This review covers a 94-residue minibinder against the core-binding domain of XerC, a tyrosine recombinase from *Haemophilus influenzae*. All structures and binding outcomes described here came from a structure prediction model; none were measured.

Target sequence: MLTALNRYWDYLRIERQMSPHTITNYQHQLDATIKILAQQDIHAWTQVTPSVVRFILAESKKQGLKEKSLALRLSALRRFLSFLV

Starting binder: MKIVYILYKLDKAFSDAPEEIKKVLKQLIKISFKIENEYGAGIKPKLSKNIVELRLYLFEFELLVAKADKEKYQKYEKLFDKLDDLMHEYEENQ

Predicted structure:
Amino acid sequence: MLTALNRYWDYLRIERQMSPHTITNYQHQLDATIKILAQQDIHAWTQVTPSVVRFILAESKKQGLKEKSLALRLSALRRFLSFLV
Amino acid sequence: MKIVYILYKLDKAFSDAPEEIKKVLKQLIKISFKIENEYGAGIKPKLSKNIVELRLYLFEFELLVAKADKEKYQKYEKLFDKLDDLMHEYEENQ
């Protein structure tokens, strides 16, 4: 999981030229997502199915995230998984 | 540009896709009408919830398409990114 993220951070910094603040926000969201996935014994990005995404959202709500933060987390995860395709 | 217009473009492009993918796209279009009505009317409480729901179905659509046809996923990737941009814009401009 972490090797692909390190490639993604380089991609965002170099090719997309995203700000360090934006990259830090994405890092926070994907780090939290990895912890949620570990609760389900999911340790590879290829294991993320539509049902797993719904579980991530449900657990995030349980942890207190509001709608705007839920939307940000989904967007961050979607863009990262799109990068891996 | 409106979210619903991009989804109609996708509906045309995926008209011959497997039924599972087409069903998810129909749900996306249904939710997009709710979002467009709410955005135009300034109904903020339901808009954020419907945007999260749209993001969930878009995520499902993209995962199914990427699994079934990687080349078609890549062909329409810019439209998926535009949908993401529009959802951010709708949330920020409400």
């Amino acid at each position: 999981m972490l090797t692909a993220l390190n490639r993604y951070w380089d991609y965002l910094r170099i090719e997309r030229q995203m700000s360090p603040h934006t990259i830090t926000n994405y890092q926070h969201q994907l780090d939290a997502t990895i912890k949620i996935l570990a609760q389900q014994d999911i340790h590879a990005w290829t294991q993320v199915t539509p049902s797993v995404v719904r579980f991530i959202l449900a657990e995030s709500k349980k942890q207190g995230l509001k709608e705007k933060s839920l939307a940000l987390r989904l967007s961050a995860l979607r863009r990262f998984l799109s990068f891996l395709v | 540009m409106k979210i619903v217009y991009i989804l109609y473009k996708l509906d045309k492009a995926f008209s011959d896709a497997p039924e599972e993918i087409k069903k998810v796209l129909k749900q996306l279009i249904k939710i997009s009408f709710k979002i467009e009505n709410e955005y135009g009317a300034g109904i903020k409480p339901k808009l954020s919830k419907n945007i999260v729901e749209l993001r969930l179905y878009l995520f499902e659509f993209e995962l199914l398409v990427a699994k079934a046809d990687k080349e078609k996923y890549q062909k329409y990737e810019k439209l998926f990114d535009k949908l993401d941009d529009l959802m951010h814009e709708y949330e920020e401009n409400q």

The starting design laid its helices 3 and 4 against the target. Along helix 3, the binder's Val52, Leu56, Phe59 and Leu63 covered a mostly greasy strip that included the target's Leu57, Ala71, Leu74 and Leu81, with target Thr49 and Pro50 at one end. Helix 4 brought acids, notably binder Asp81, Asp84 and Asp85, up to the target's Arg78 and Arg79. Each candidate below was built on the incumbent, the best design at that point.

### Candidate 1: p.Leu63Asn + p.Tyr73Leu

On helix 3, binder Leu63 packed against target Thr49 and Pro50. On helix 4, binder Tyr73 hydrogen-bonded to target Ser82 and packed on Ser82 and Val85. The p.Leu63Asn + p.Tyr73Leu variant looked like a much worse binder than the incumbent in the prediction, so the starting design stood. Asn63 kept only Pro50, and Leu73 had just a marginal contact with Val85. A likely reason is that one edit put a polar group on a greasy patch while the other removed a polar one beside a serine; the pair cannot be separated.

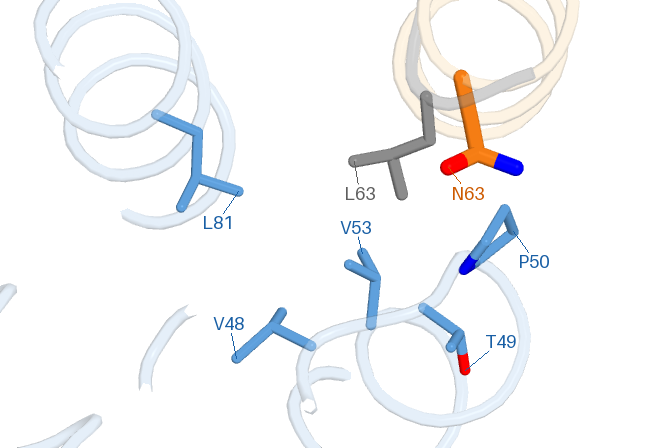
p.Leu63Asn near target Val48, Thr49, Pro50, Val53 and Leu81, with the old side chain gray, the new one orange and target residues blue. These views use one predicted model apiece and draw its polar contacts as dashes; a bond that most other predictions lack is treated as absent in the text.

### Candidate 2: p.Asp81Tyr + p.Asp84Asn

Both positions lie on helix 4. Binder Asp81 formed salt bridges with target Arg78 and Arg79; Asp84 formed one with Arg79, packed on it, and hydrogen-bonded to Ser75. Grafting p.Asp81Tyr + p.Asp84Asn onto the incumbent was predicted to loosen its grip on the target severely, and the edits were dropped. The model placed neither new side chain with confidence, so no new contacts can be read. Losing two negative charges opposite two arginines probably contributed.

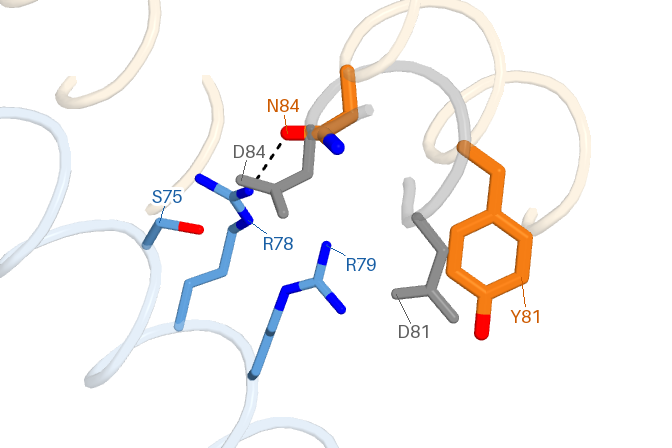
p.Asp81Tyr and p.Asp84Asn near target Ser75, Arg78 and Arg79.

### Candidate 3: p.Glu62Trp + p.Asp81Gln

Binder Glu62, on helix 3, packed on target Arg78 and formed a salt bridge with it. Asp81 bridged Arg78 and Arg79, as before. Incorporating p.Glu62Trp + p.Asp81Gln was expected to reduce affinity, and the incumbent stayed. Trp62 spread over target Arg78, Leu81, Ser82 and Val85, while Gln81 found no lasting partner. The wider packing probably did not repay the loss of two acids near the arginines, though the edits were not tested apart.

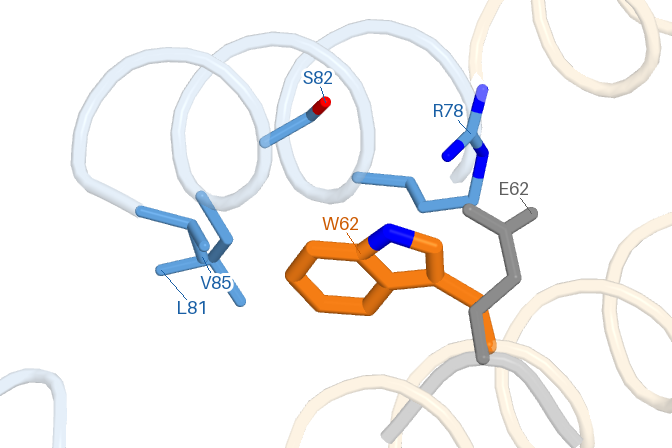
p.Glu62Trp near target Arg78, Leu81, Ser82 and Val85.

### Candidate 4: p.Glu60Tyr

Binder Glu60, on helix 3, packed on target Pro50 and formed a salt bridge with Arg54. Predicted binding of the target after p.Glu60Tyr deteriorated, so Glu60 was retained. Tyr60 touched Pro50, Val53 and Arg54 and hydrogen-bonded to Arg54, which on paper is more contact than before. The contacts do not explain the drop well; the lost charge pairing may be part of it.

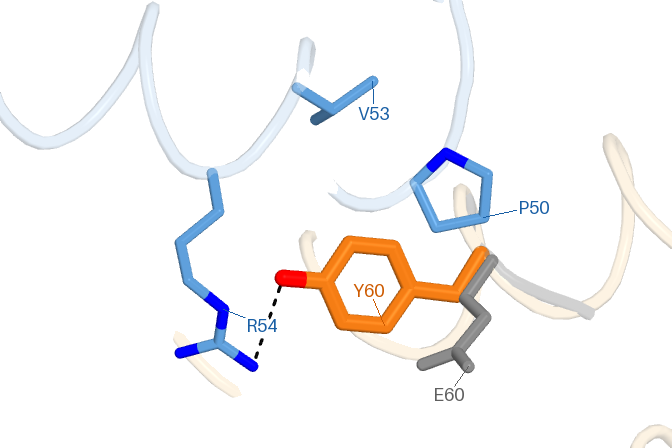
p.Glu60Tyr near target Pro50, Val53 and Arg54.

### Candidate 5: p.Tyr73His

Here binder Tyr73 was edited alone, with its hydrogen bond to target Ser82 and its packing on Ser82 and Val85 at stake. The review flag for p.Tyr73His read: predicted affinity up. The edit was carried forward into a new incumbent. His73 kept only the packing on Val85, but binder Glu62 now hydrogen-bonded to Ser82 and binder Leu58 packed on Arg78. The smaller ring may have let neighbors settle closer, though the contacts do not prove it.

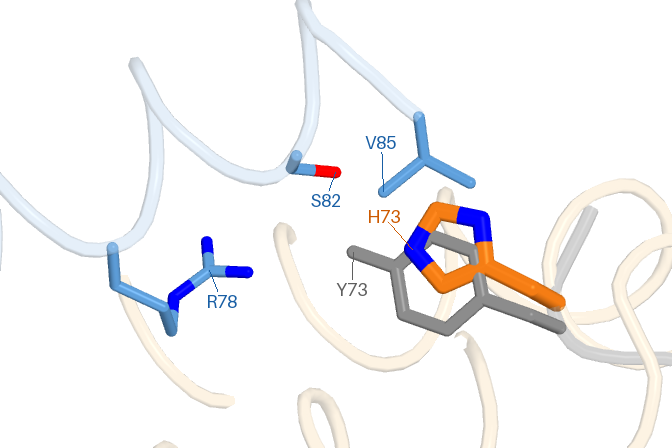
p.Tyr73His near target Arg78, Ser82 and Val85.

### Candidate 6: p.Leu63Met + p.Phe80Leu

Binder Leu63 still packed on target Thr49 and Pro50. Phe80, on helix 4, made only slight contact with Arg78. The p.Leu63Met + p.Phe80Leu variant looked like a worse binder than the incumbent by prediction and was set aside. Met63 held both old contacts and added Val48; Leu80 was as marginal as Phe80 had been. Nothing in these contacts accounts for the decline, and neither edit can be singled out.

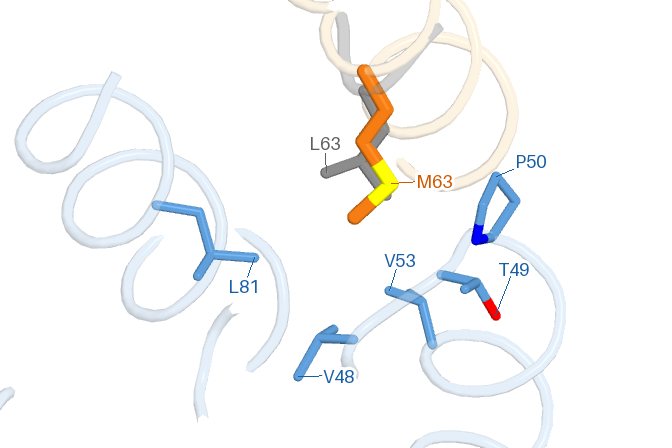
p.Leu63Met near target Val48, Thr49, Pro50, Val53 and Leu81.

### Candidate 7: p.Ser48Lys + p.Glu60Ile

Binder Ser48, at the start of helix 3, packed on target Glu67. Glu60 packed on Pro50 and bridged Arg54. Grafting p.Ser48Lys + p.Glu60Ile onto the incumbent was predicted to improve its grip on the target, and both edits were carried forward with p.Tyr73His. Lys48 still packed on Glu67, and Ile60 packed on Pro50 and Arg54 without the salt bridge. A positive charge near Glu67 and a greasy side chain on Pro50 are both plausible helps, but their shares are unknown.

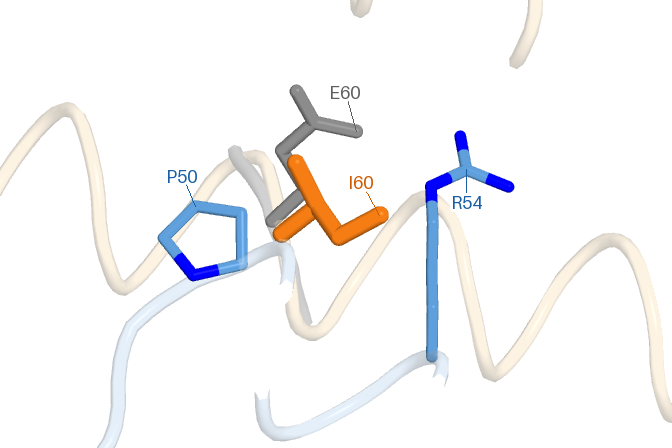
p.Glu60Ile near target Pro50 and Arg54.

### Candidate 8: p.Phe33Lys

Binder Phe33 sits on helix 2 and had no steady contact with the target. Incorporating p.Phe33Lys was not expected to alter affinity, and the incumbent was kept. Lys33 did not reach the target either, which fits a position outside the interface.

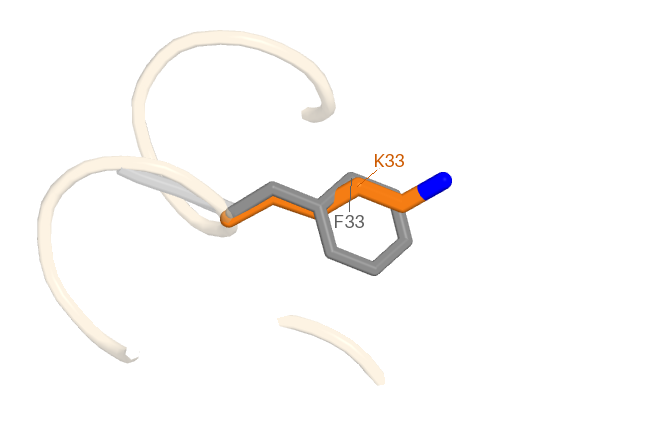
p.Phe33Lys, with no target residue close enough to be drawn.

### Candidate 9: p.Glu62Ile

In the incumbent, binder Glu62 formed a salt bridge with target Arg78 and hydrogen-bonded to Ser82. Predicted binding of the target after p.Glu62Ile deteriorated, so Glu62 stayed. Ile62 merely packed on Arg78, although binder His73 picked up a hydrogen bond to Ser82. An uncharged side chain cannot pair with the arginine, which probably explains the loss.

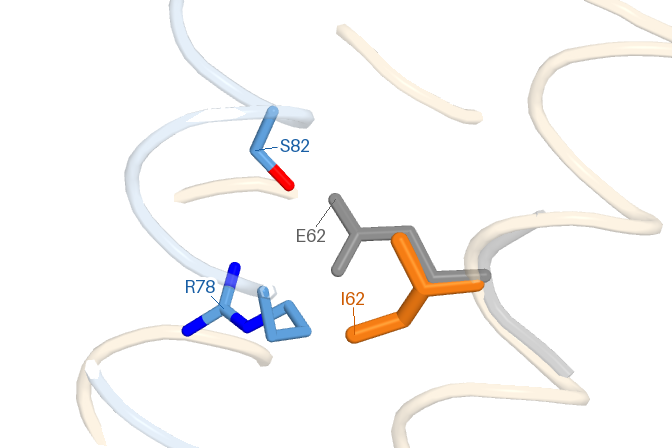
p.Glu62Ile near target Arg78 and Ser82.

### Candidate 10: p.Glu91Leu

Binder Glu91, late in helix 4, only grazed target Ala71. The review flag for p.Glu91Leu read: predicted affinity flat. The incumbent did not change. Leu91 made the same fleeting contact, so the edit probably had little to act on.

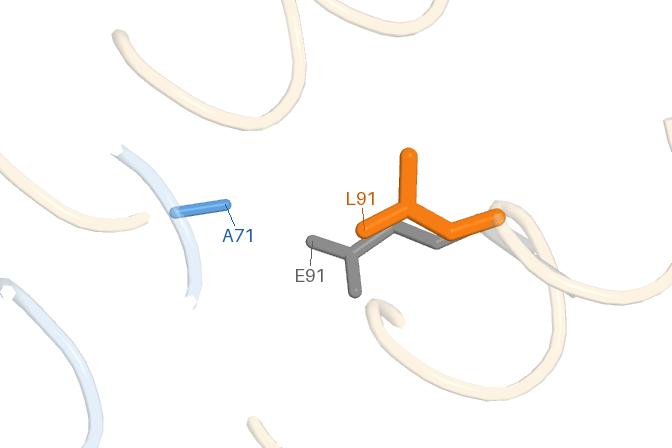
p.Glu91Leu near target Ala71.

### Candidate 11: p.Phe59Val

Binder Phe59, central on helix 3, packed on target Val53, Leu77, Arg78 and Leu81. The p.Phe59Val variant looked like neither a better nor a worse binder than the incumbent in the prediction, and Phe59 remained. Val59 kept Val53 and Arg78 but lost both leucines. Binder Leu63 moved onto Leu81 and Leu56 onto Val53, which may have made up for the smaller side chain.

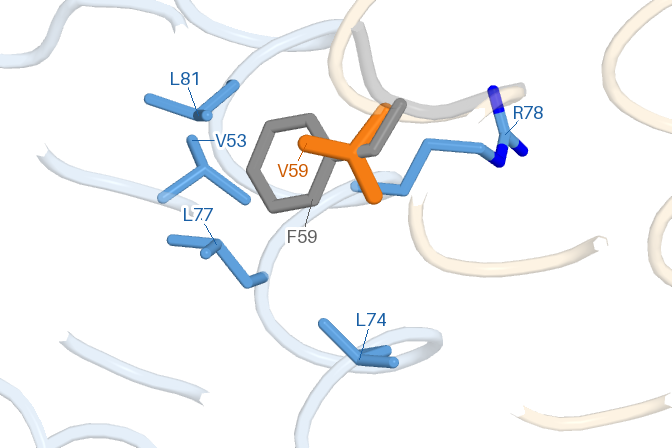
p.Phe59Val near target Val53, Leu74, Leu77, Arg78 and Leu81.

### Candidate 12: p.Asp84Tyr + p.Asp85Glu

Binder Asp84 now bridged both target Arg78 and Arg79, packed on Arg79 and hydrogen-bonded to Ser75. Its neighbor Asp85 bridged Arg79. Grafting p.Asp84Tyr + p.Asp85Glu onto the incumbent was predicted to loosen its grip on the target, and neither edit was kept. Tyr84 only packed on Arg78, and Glu85 held nothing steadily. Lost charge pairing with the arginines is the likely cause, shared in unknown proportion.

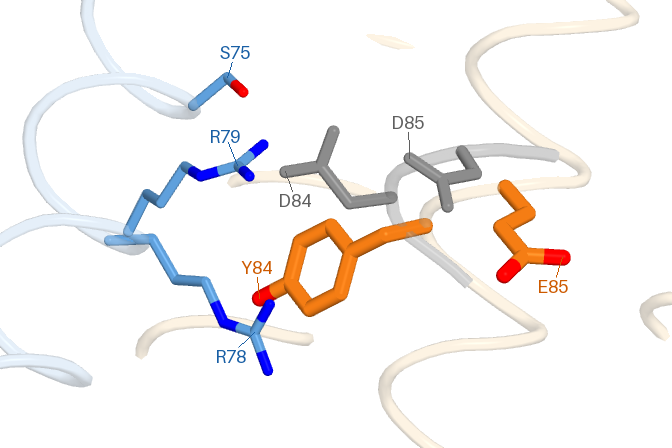
p.Asp84Tyr and p.Asp85Glu near target Ser75, Arg78 and Arg79.

### Candidate 13: p.Glu92Asn

Binder Glu92, near the end of helix 4, had bridged target Lys68 in the starting design but held no steady contact in the incumbent. Incorporating p.Glu92Asn was not expected to alter affinity, and the incumbent stood. Asn92 made no steady contact either, consistent with a bystander position.

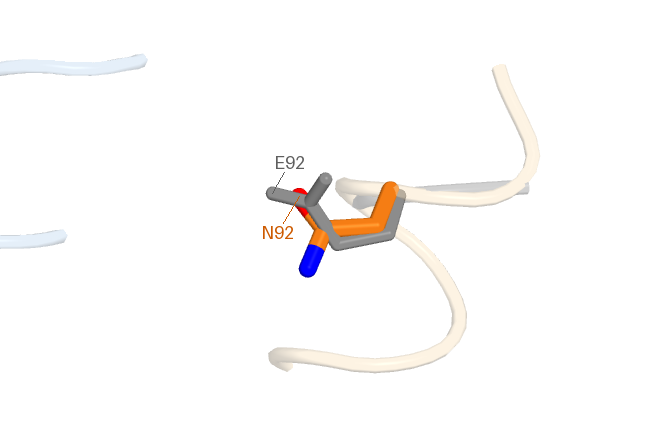
p.Glu92Asn, with no target residue close enough to be drawn.

### Candidate 14: p.Glu77Asn

Binder Glu77, midway along helix 4, had only a faint contact with target Ser82. Predicted binding of the target after p.Glu77Asn remained comparable, and the incumbent was retained. Asn77 did gain a hydrogen bond to Ser82, but a single polar contact there seemed to add little.

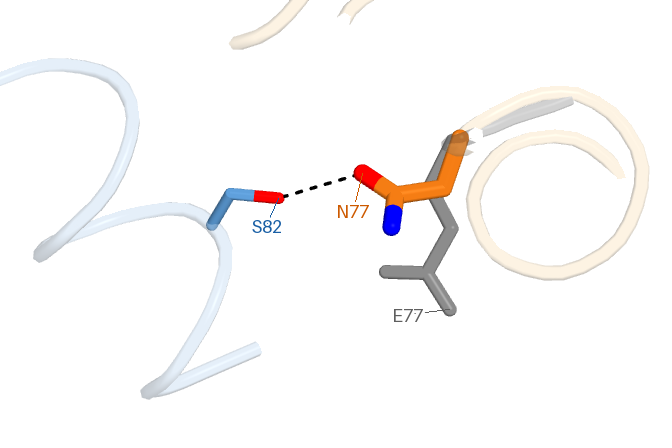
p.Glu77Asn near target Ser82.

### Candidate 15: p.Asp84His

This edit tested binder Asp84 alone, with its salt bridges to target Arg78 and Arg79 and its hydrogen bond to Ser75. The review flag for p.Asp84His read: predicted affinity sharply down. Asp84 was kept. His84 packed on and hydrogen-bonded to Arg78, but lost Ser75 and Arg79. Histidine lacks the acid's negative charge, a probable reason for so large a fall.

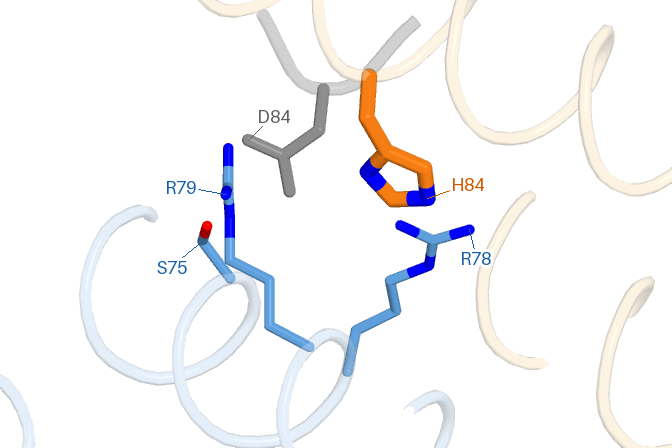
p.Asp84His near target Ser75, Arg78 and Arg79.

### Candidate 16: p.Asp81Tyr

Binder Asp81 bridged target Arg78 and Arg79, and was here edited without any change at Asp84. The p.Asp81Tyr variant looked like neither a better nor a worse binder than the incumbent in the prediction, which therefore stayed. Tyr81 packed on Arg79. Flat aromatic packing on the arginine may have offset the lost charge.

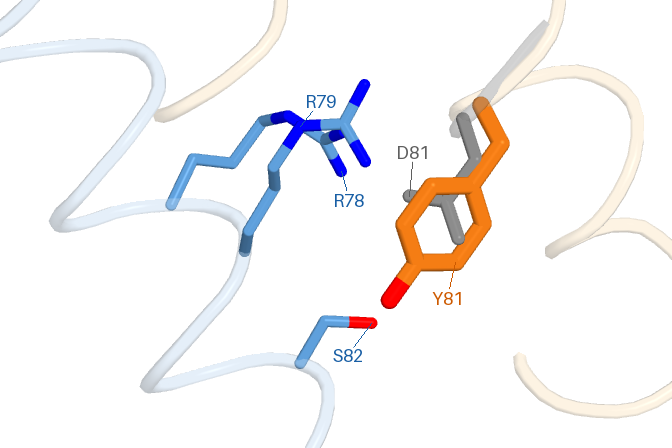
p.Asp81Tyr near target Arg78, Arg79 and Ser82.

### Candidate 17: p.Asp16Asn + p.Glu77Asn

Binder Asp16 lies in a loop without steady target contact, and Glu77 only brushed target Ser82. Grafting p.Asp16Asn + p.Glu77Asn onto the incumbent was predicted to leave its grip on the target unchanged, so neither was adopted. Asn16 stayed clear of the target, and Asn77 did not repeat its earlier hydrogen bond. Both positions probably matter little to binding.

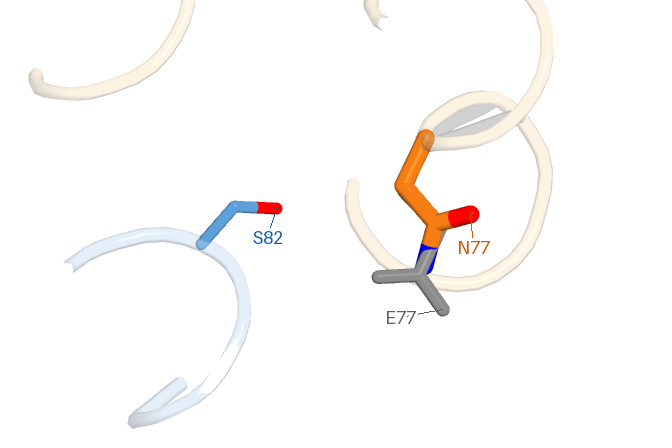
p.Glu77Asn near target Ser82.

### The final design

The overall best was the starting design with p.Ser48Lys + p.Glu60Ile + p.Tyr73His, predicted to bind far better than the start.

Final binder: MKIVYILYKLDKAFSDAPEEIKKVLKQLIKISFKIENEYGAGIKPKLKKNIVELRLYLFIFELLVAKADKEKHQKYEKLFDKLDDLMHEYEENQ

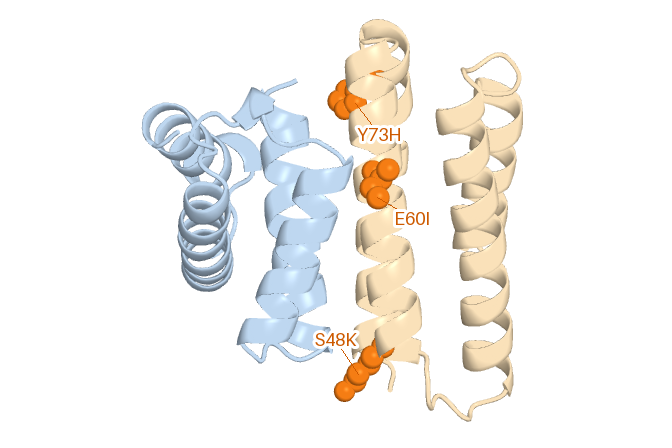
The whole final complex, with the target pale blue, the binder pale orange and the side chains that differ from the start shown as orange spheres.

### What this target wants from a binder

The predictions favor acids facing the target's Arg78 and Arg79. Binder Asp84 is the clearest case: histidine alone cost a great deal, and the asparagine and tyrosine versions also lost, though in pairs. Glu62 deserves the same care, since isoleucine alone was worse and tryptophan fared no better alongside a second edit. Asp81 looks more forgiving, because tyrosine alone was tolerated.

Along helix 3, they favor greasy side chains over the target's leucines and Pro50. Leucine is the safe choice at 63, although both replacements came with other edits. Position 59 accepted valine. At position 60, isoleucine was part of a winning pair while tyrosine alone lost, so a salt bridge to Arg54 does not seem essential. Lysine at 48 suits the acidic Glu67, but its own contribution is untested.

At position 73, histidine beat tyrosine near Val85, for reasons the contacts leave open. Edits at 33, 77, 91 and 92 changed little, so effort is better spent elsewhere. Above all, the predictions advise against trading the acids at 62 and 84 for broader uncharged packing.